# Editing a nanobody against the translation inhibitor RaiA

The target was ribosome-associated translation inhibitor RaiA from a Candidatus Woesearchaeota archaeon.

Target sequence: MAKEIPDQEIIQFIGLKELEPMEQETVQRLTTENYTKIKRDLKNITSLKVHVKTYKKEGEQKKFSLHVQAIYPGGTIESNRSHDFELPRAIHKAFNDIKEQIHHKLHTDTNREKAYE

Starting nanobody, numbered sequentially: QVQLVESGGGLVQTGGSLRLSCAASGRISSIFLMGWFRQAPGKEREFVSSIVWSTDATFYANSVKGRFTISRDNAKNTVYLQMNSLKAEDTAVYYCAATKITESIRLTPDAFDYWGQGTQVTVSS

Backbone model:
């Protein structure tokens, strides 16, 4: 079970070499913008992994799938069901999923702390 | 095969400003990430700020966020670090660094392949 990114890899991109140059730029830019926002809410985040997969069926437009993992000392928050024919939308879906999970975690932890007092 | 030359260091009073420059030359066409590290006497070299060359995405150490701004000028192949609201703890040798590795963003010195000579920044009260 892989739980940590060694060597302080703040962000790791997987699958970039399969993408066109402009697509690579989009993944890198939108990921780094979202990392800043995620760090505001999950202050102990240690790393972010972004895996982009592409699918193309005969006669169809290329489709993008995103698997995002936010890694922190307490575990891993991940999004693995985000896909779209437009790469920016697939990325936004994945990071919105991550942010929703972070917000739920923060709400649950706050209630648990109150219960123990 | 990549040369980095820093400039803009000097002596400045607390609360003052300095702007560092790092000019890149040589085989620079595939540089992915450029940035700044600093080293105070008796301390390890620490990350300050970096910028992804092609996308202008930026990263900052928490200790400088809101006070320092990294930017670039593609026409001059130069990266700038605008340092405002300087404090005594900002005193250090500042190093420009660059890497061609594109599959990750790492903010540690060993992730960077090319280094400048360093420029001294001294903040006095």
């Amino acid at each position: 079970m892989a739980k940590e990114i060694p060597d302080q890899e703040i962000i790791q991109f997987i699958g970039l070499k399969e993408l066109e140059p402009m697509e690579q730029e989009t993944v890198q830019r939108l990921t780094t913008e979202n990392y800043t926002k995620i760090k505001r809410d999950l202050k102990n985040i240690t790393s972010l992994k972004v895996h982009v997969k592409t699918y193309k069926k005969e006669g169809e437009q290329k489709k993008f799938s995103l698997h995002v993992q936010a890694i922190y000392p307490g575990g891993t928050i991940e999004s693995n069901r985000s896909h779209d024919f437009e790469l920016p939308r697939a990325i936004h879906k994945a990071f919105n999923d991550i942010k929703e999970q972070i917000h739920h975690k923060l709400h649950t932890d706050t209630n648990r702390e109150k219960a123990y007092e | 095969q990549v040369q980095l030359v820093e400039s803009g260091g000097g002596l400045v009073q607390t609360g003052g400003s300095l702007r560092l420059s790092c000019a890149a030359s040589g085989r620079i066409s595939s540089i992915f990430l450029m940035g700044w590290f600093r080293q105070a006497p008796g301390k390890e070299r620490e990350f300050v700020s970096s910028i992804v060359w092609s996308t202008d995405a930026t990263f900052y150490a928490n200790s400088v966020k809101g006070r320092f701004t990294i930017s670039r000028d593609n026409a001059k192949n130069t990266v700038y670090l605008q340092m405002n609201s300087l404090k005594a703890e900002d005193t250090a040798v500042y190093y420009c660094a660059a890497t061609k590795i594109t599959e990750s963003i790492r903010l540690t010195p060993d992730a960077f392949d090319y280094w400048g000579q360093g420029t001294q920044v001294t903040v006095s009260s």

All structures and binding outcomes here were estimated by computation, and none was measured.

## Step 1

Ile105→Tyr + Arg106→Asn + Thr108→Tyr was expected to weaken binding greatly. In the starting reference, Ile105 in CDR3 formed backbone hydrogen bonds with target Ile10 and Ile11 and packed against target Ile11 and Phe13. Tyrosine may have crowded this strand pairing, but the variant gave no reliable pose to examine.

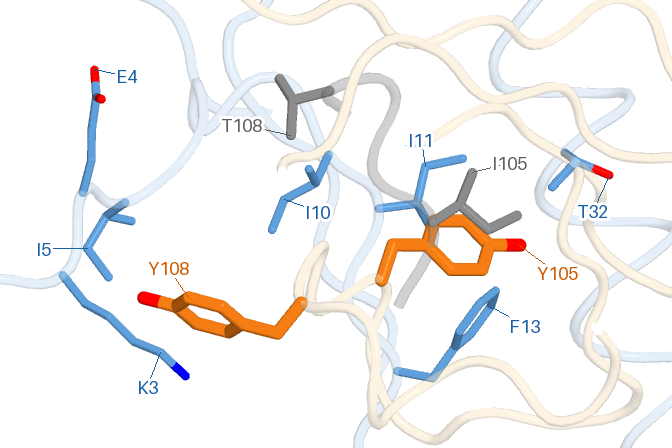
Ile105→Tyr and Thr108→Tyr near target Ile10, Ile11 and Phe13, with old side chains gray, new ones orange and target residues blue. Each close-up shows one of several predicted models, with close polar atoms joined by dashes; a bond that most other predictions lack is treated as absent in the text.

## Step 2

The binder was changed by Ser54→Asn + Ala57→Leu + Ala111→Gly, and predicted binding suffered. The pose shifted: CDR2 position 57 moved its packing from target Thr32 to Tyr35, and binder Thr55 lost target Arg29. Neither Asn54 nor Gly111 held a steady contact.

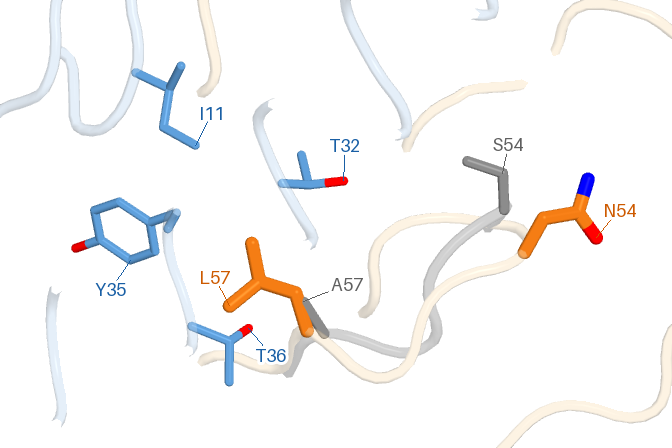
Ala57→Leu and Ser54→Asn with target Thr32 and Tyr35, the old binder overlaid on the new pose.

## Step 3

For the Thr55→Lys + Glu103→Val + Ser104→Met variant, computed affinity declined sharply. Binder Thr55 had rested against target Glu25 and Arg29, while Glu103 and Ser104 met target Phe13 and Glu9, respectively. With both loops altered and no dependable pose, the cause remained open.

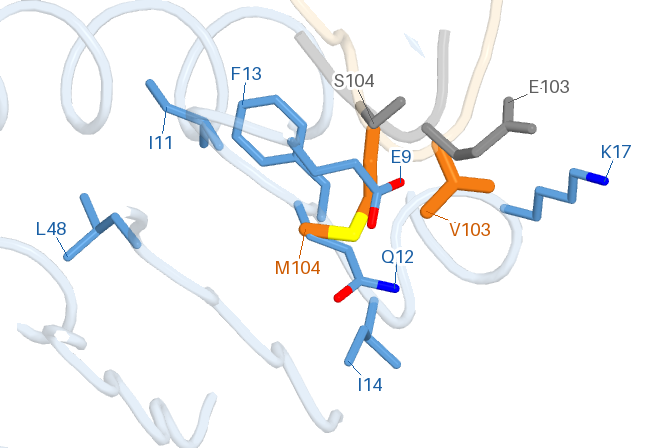
Ser104→Met and Glu103→Val overlaid on the earlier pose, near target Glu9 and Phe13.

## Step 4

Engineered into the reference, Ile31→Thr tightened predicted binding greatly. This CDR1 isoleucine had made no steady contact, whereas threonine packed against target Gln28, which binder Phe32 released. Binder Ser30 and Thr55 gained hydrogen bonds to target Glu25 and Thr32, respectively. A smaller, polar side chain probably suited this polar helix face. The variant became the reference.

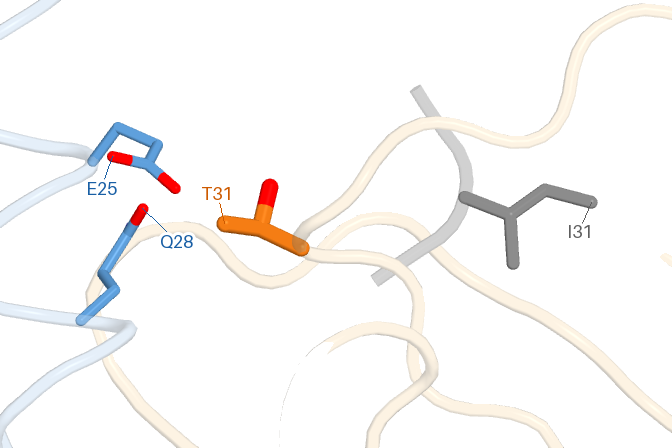
Ile31→Thr beside target Glu25 and Gln28, the old binder overlaid on the new pose.

## Step 5

Phe59→Ala + Glu103→Arg + Thr108→Gln was expected to weaken binding severely, and no credible pose emerged. Alanine removed a CDR2 ring that had packed against target Ile10 and Tyr35. Arginine reversed a charge that had formed a salt bridge with target Lys17. Either could have been costly.

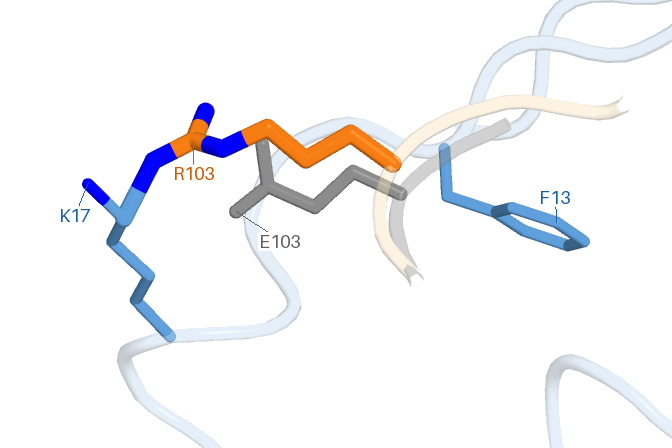
Glu103→Arg with target Phe13 and Lys17.

## Step 6

With Ala57→Met + Thr58→Ile + Ser104→Pro came a large predicted impairment, and the binder could not be placed reliably. Its Ala57 had contacted target Thr32, and its Ser104 target Glu9. Proline restricts the backbone and may have distorted the neighboring strand pairing.

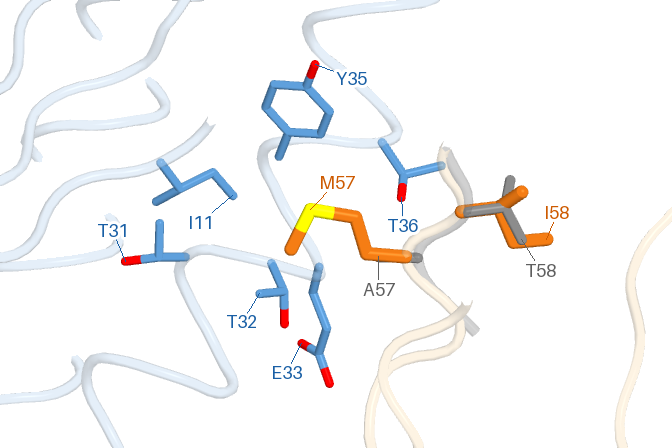
Ala57→Met and Thr58→Ile overlaid on the earlier pose, near target Thr32 and Thr36.

## Step 7

For Ser54→His + Ala57→Leu + Leu107→Pro, modelled affinity improved. Binder Leu57 spanned target Thr32 and Tyr35, plausibly burying more nonpolar surface, although it had also featured in the decline at step 2. Position 107 moved from target Ile10 to Gln8, and His54 made no steady contact. Binder Arg106 picked up target Ile10 and the Thr58 backbone bonded to target Lys39, while Thr55 lost contacts. All three edits entered the reference.

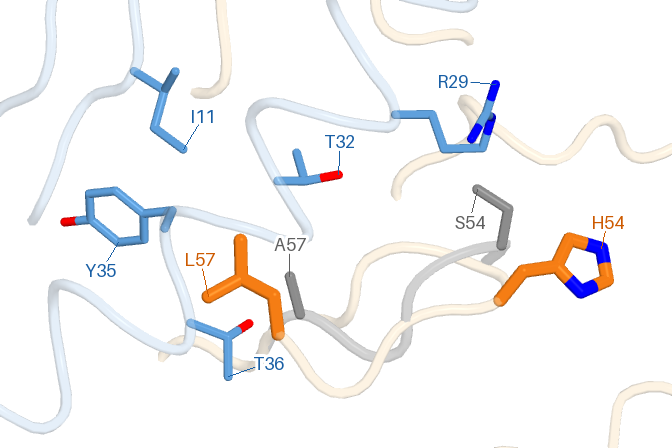
Ala57→Leu and Ser54→His near target Arg29, Thr32 and Tyr35.

## Step 8

Introduced into the reference, Ile101→Glu loosened predicted binding drastically. This CDR3 isoleucine had packed against target Gln28 and hydrogen-bonded to it through the backbone. Glutamate only grazed target Gln24, the pose shifted, and binder Thr31 lost its packing. The site apparently accommodated a branched hydrocarbon better than a carboxylate, which is costly to shield from water.

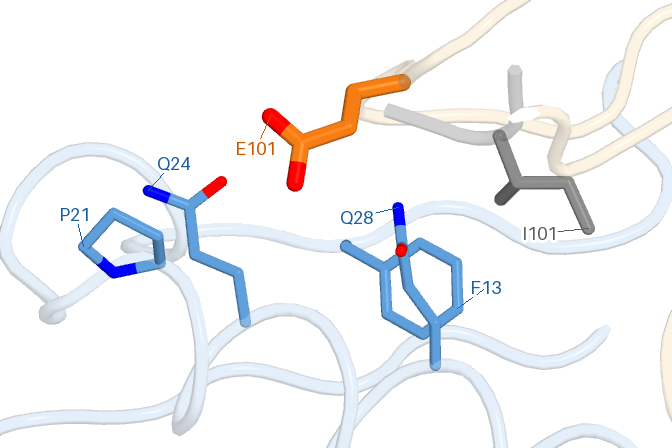
Ile101→Glu near target Gln24 and Gln28.

## Step 9

Ser29→Asn + Ser30→Val + Val52→Ile was expected to weaken binding substantially. Binder Val30 packed against target Glu25, Ile52 retained target Thr32, and Asn29 made no steady contact. These contacts did not explain the loss, though valine lacks a hydroxyl to offer the acidic glutamate.

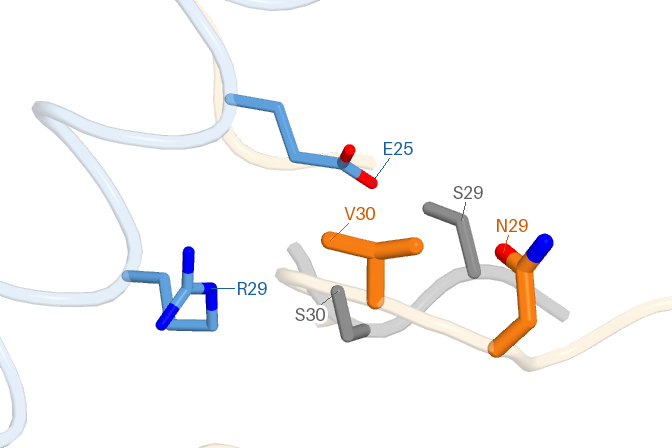
Ser30→Val and Ser29→Asn near target Glu25 and Arg29.

## Step 10

Changing the binder by Pro107→Met + Thr108→Arg + Pro109→Ala impaired computed binding. In a shifted pose, Met107 traded target Gln8 for Ile10, Arg108 reached target Asp7, and binder Arg106 lost target Ile10. Removing two prolines may have left CDR3 too flexible to profit from the new contacts.

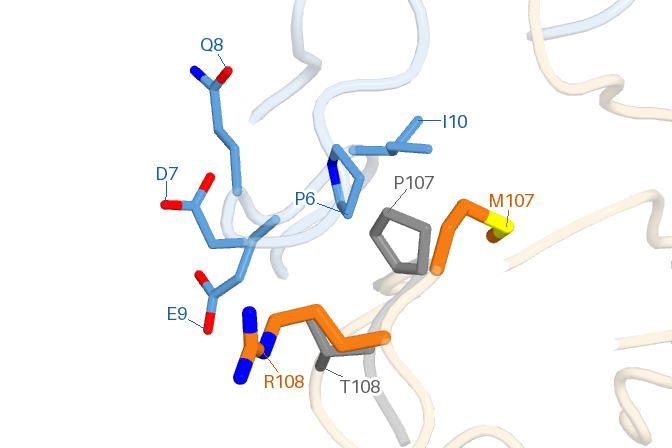
Pro107→Met and Thr108→Arg along target Asp7, Gln8 and Ile10.

## Step 11

For Thr55→Gln + Leu57→Phe + Phe59→Gln, predicted affinity fell steeply. Binder Gln55 gained hydrogen bonds to target Arg29, Thr32 and Glu33, and Phe57 extended to target Ile11. However, Gln59 exchanged target Glu9 and Tyr35 for Ile10, and binder Thr31 lost target Gln28. The added bonds may not have offset the lost aromatic packing.

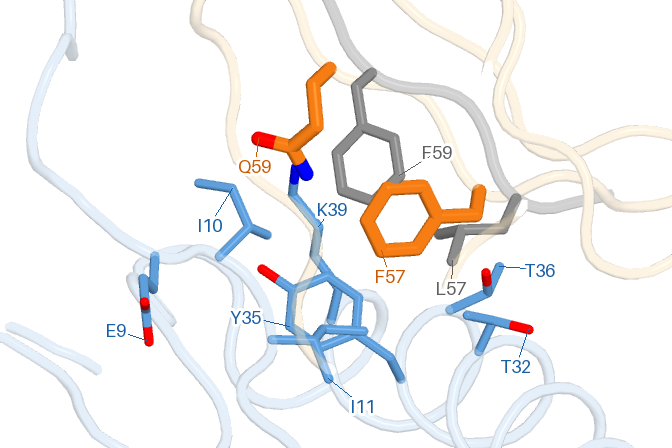
Leu57→Phe and Phe59→Gln among target Ile10, Ile11, Thr32 and Tyr35.

## Step 12

Built into the reference, Trp53→Arg + Asp56→Pro + Thr99→Val tightened modelled binding. Of these positions only 56 touched the target, brushing Thr36 before and after. Yet binder His54 now packed against target Arg29 and hydrogen-bonded to target Thr32, which binder Thr55 also packed against. Binder Thr31 lost target Gln28, and Val52 lost target Thr32. The benefit was probably indirect, through the shape of CDR2. This variant became the reference.

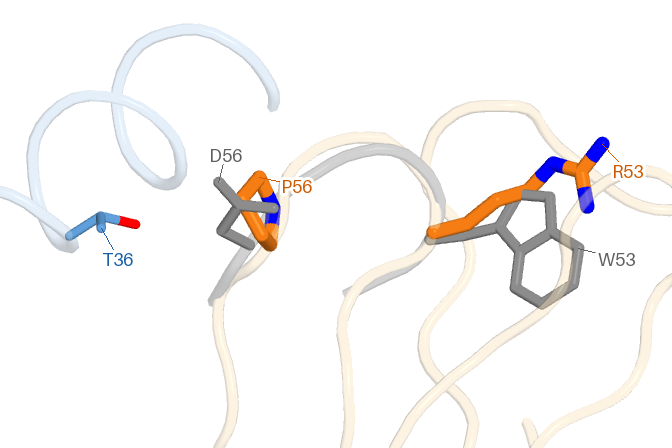
Asp56→Pro and Trp53→Arg with target Thr36.

## Step 13

Phe59→Ala + Ile101→Leu + Ile105→Val was expected to weaken binding greatly, and yielded no trustworthy pose. The original side chains had packed against target Tyr35, Gln28 and Ile11, respectively. All remained nonpolar, suggesting that size and shape mattered too.

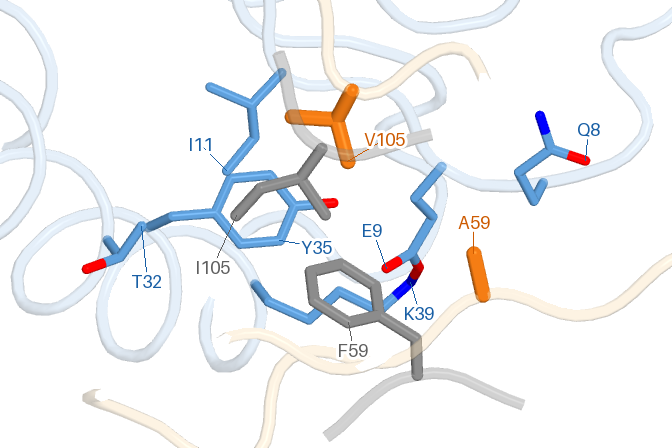
Ile105→Val and Phe59→Ala near target Glu9, Ile11 and Tyr35.

## Step 14

The binder received Ile101→Ser + Glu103→Ile + Ile105→Val, and a large predicted loss followed. CDR3 paired with the target in a different register: Ser101 took over target Phe13, Ile103 took Ile10 and Ile11, and Val105 moved to Gln8. Backbone bonds survived, but position 101 no longer held the target helix at Gln28.

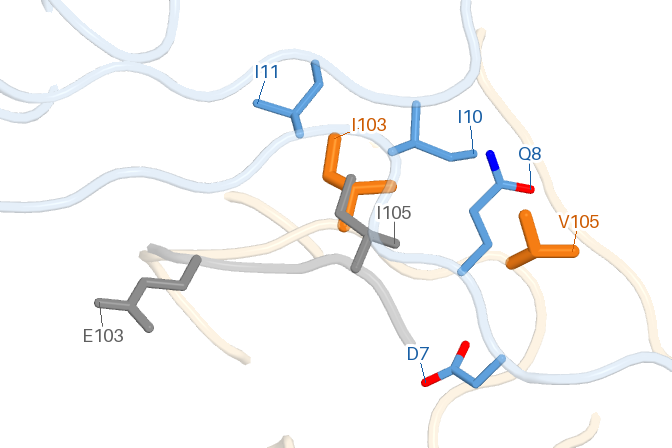
Glu103→Ile and Ile105→Val along target Gln8, Ile10 and Ile11, the old binder overlaid on the new pose.

## Step 15

For Thr31→Asp + His54→Asn + Ile105→Ala, computed affinity dropped sharply, leaving no reliable pose. Aspartate put a negative charge where threonine had met target Glu25, and alanine offered little to pack against target Ile11. The histidine that engaged target Arg29 and Thr32 was also gone. Any of these could have contributed.

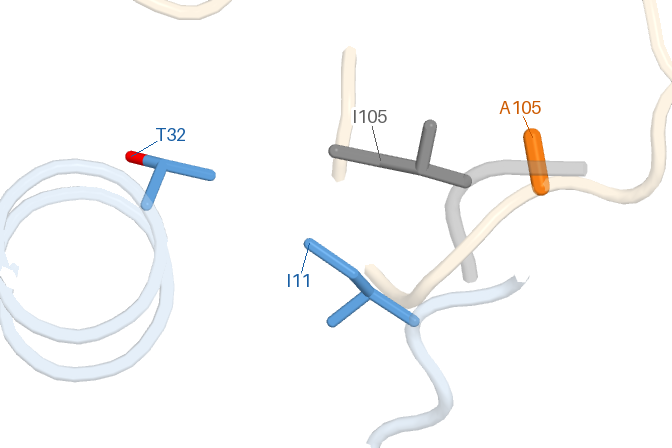
Ile105→Ala overlaid on the earlier pose, near target Ile11 and Thr32.

## Step 16

Placed in the reference, Thr102→Tyr + Glu103→Met + Ile105→Met loosened predicted binding greatly. Backbone bonds to target Gln28, Phe13 and Ile11 persisted, though binder Arg106 lost target Ile10. Contacts alone explained little. Met103 lay against target Lys17 without a complementary charge, and flexible Met105 may have supported the strand less well than β-branched isoleucine.

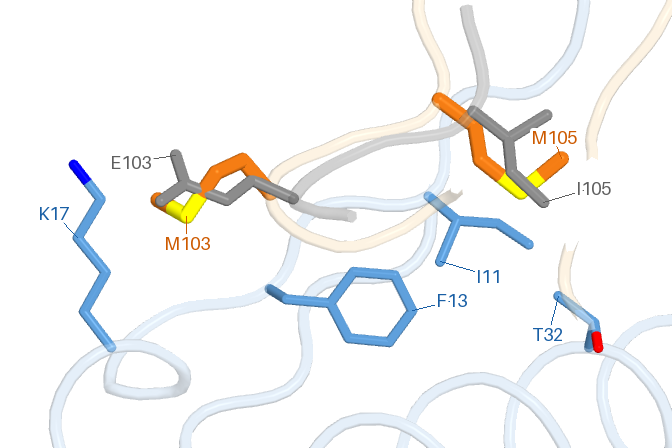
Ile105→Met and Glu103→Met near target Ile11, Phe13 and Lys17.

## Step 17

Ser29→Phe + Arg53→Trp + His54→Asn was expected to weaken binding. Binder positions 29 and 53 made no steady contact before or after. Asn54 lost histidine's packing on target Arg29 and hydrogen bond to target Thr32, a plausible but unisolated cause.

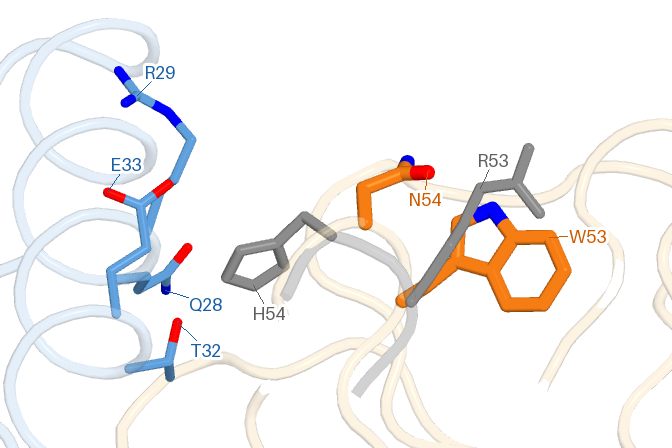
His54→Asn and Arg53→Trp near target Arg29 and Thr32.

## Step 18

The binder was changed by Leu57→Phe alone, with severe predicted impairment and no credible pose. Leucine had fitted against target Thr32 and Tyr35. A rigid ring was probably harder to accommodate there, and may also have contributed to the loss in step 11.

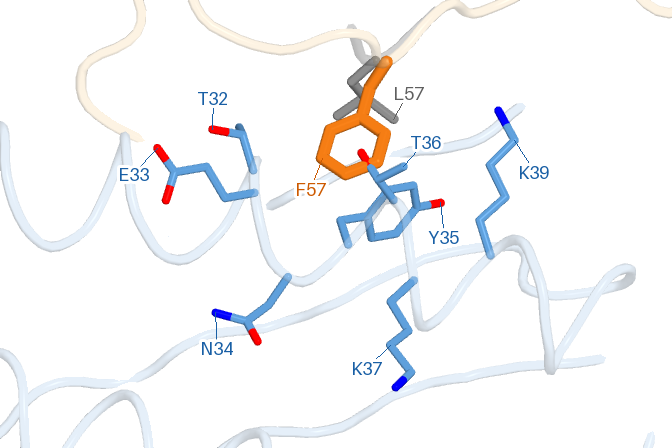
Leu57→Phe overlaid on the earlier pose, near target Thr32 and Tyr35.

## What the predictions favored

The best design came from step 12 and carried the edits of steps 4, 7 and 12. It was predicted to bind far better than the start, with a confidently modelled interface.

Final sequence: QVQLVESGGGLVQTGGSLRLSCAASGRISSTFLMGWFRQAPGKEREFVSSIVRHTPLTFYANSVKGRFTISRDNAKNTVYLQMNSLKAEDTAVYYCAAVKITESIRPTPDAFDYWGQGTQVTVSS

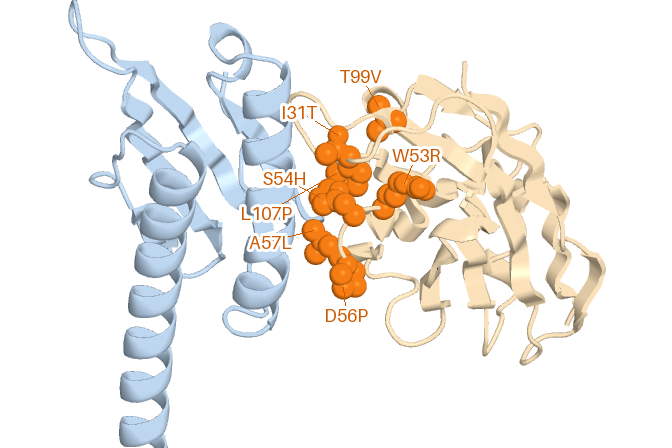
The final complex, with the target pale blue, the binder pale orange and side chains differing from the start as orange spheres.

The predictions favored a binder that held a target strand and helix together. In CDR3, the backbones of Glu103 and Ile105 paired with target Phe13 and Ile11, with Arg106 and Pro107 resting on target Ile10 and Gln8. Every variant replacing binder Glu103, Ile105 or Phe59 fared much worse, although each carried other edits too.

Along the helix, the preferred binder offered small hydroxyl side chains at 30 and 31 to target Glu25, and branched, nonpolar Ile101 to target Gln28. In CDR2, His54 and Thr55 met target Thr32, while aliphatic Leu57 and aromatic Phe59 covered target Tyr35.

The clearest things to avoid, each tested alone, were isoleucine at binder position 31, glutamate at 101 and phenylalanine at 57. Extra contacts did not guarantee better predicted binding, especially when established packing was lost or the pose moved.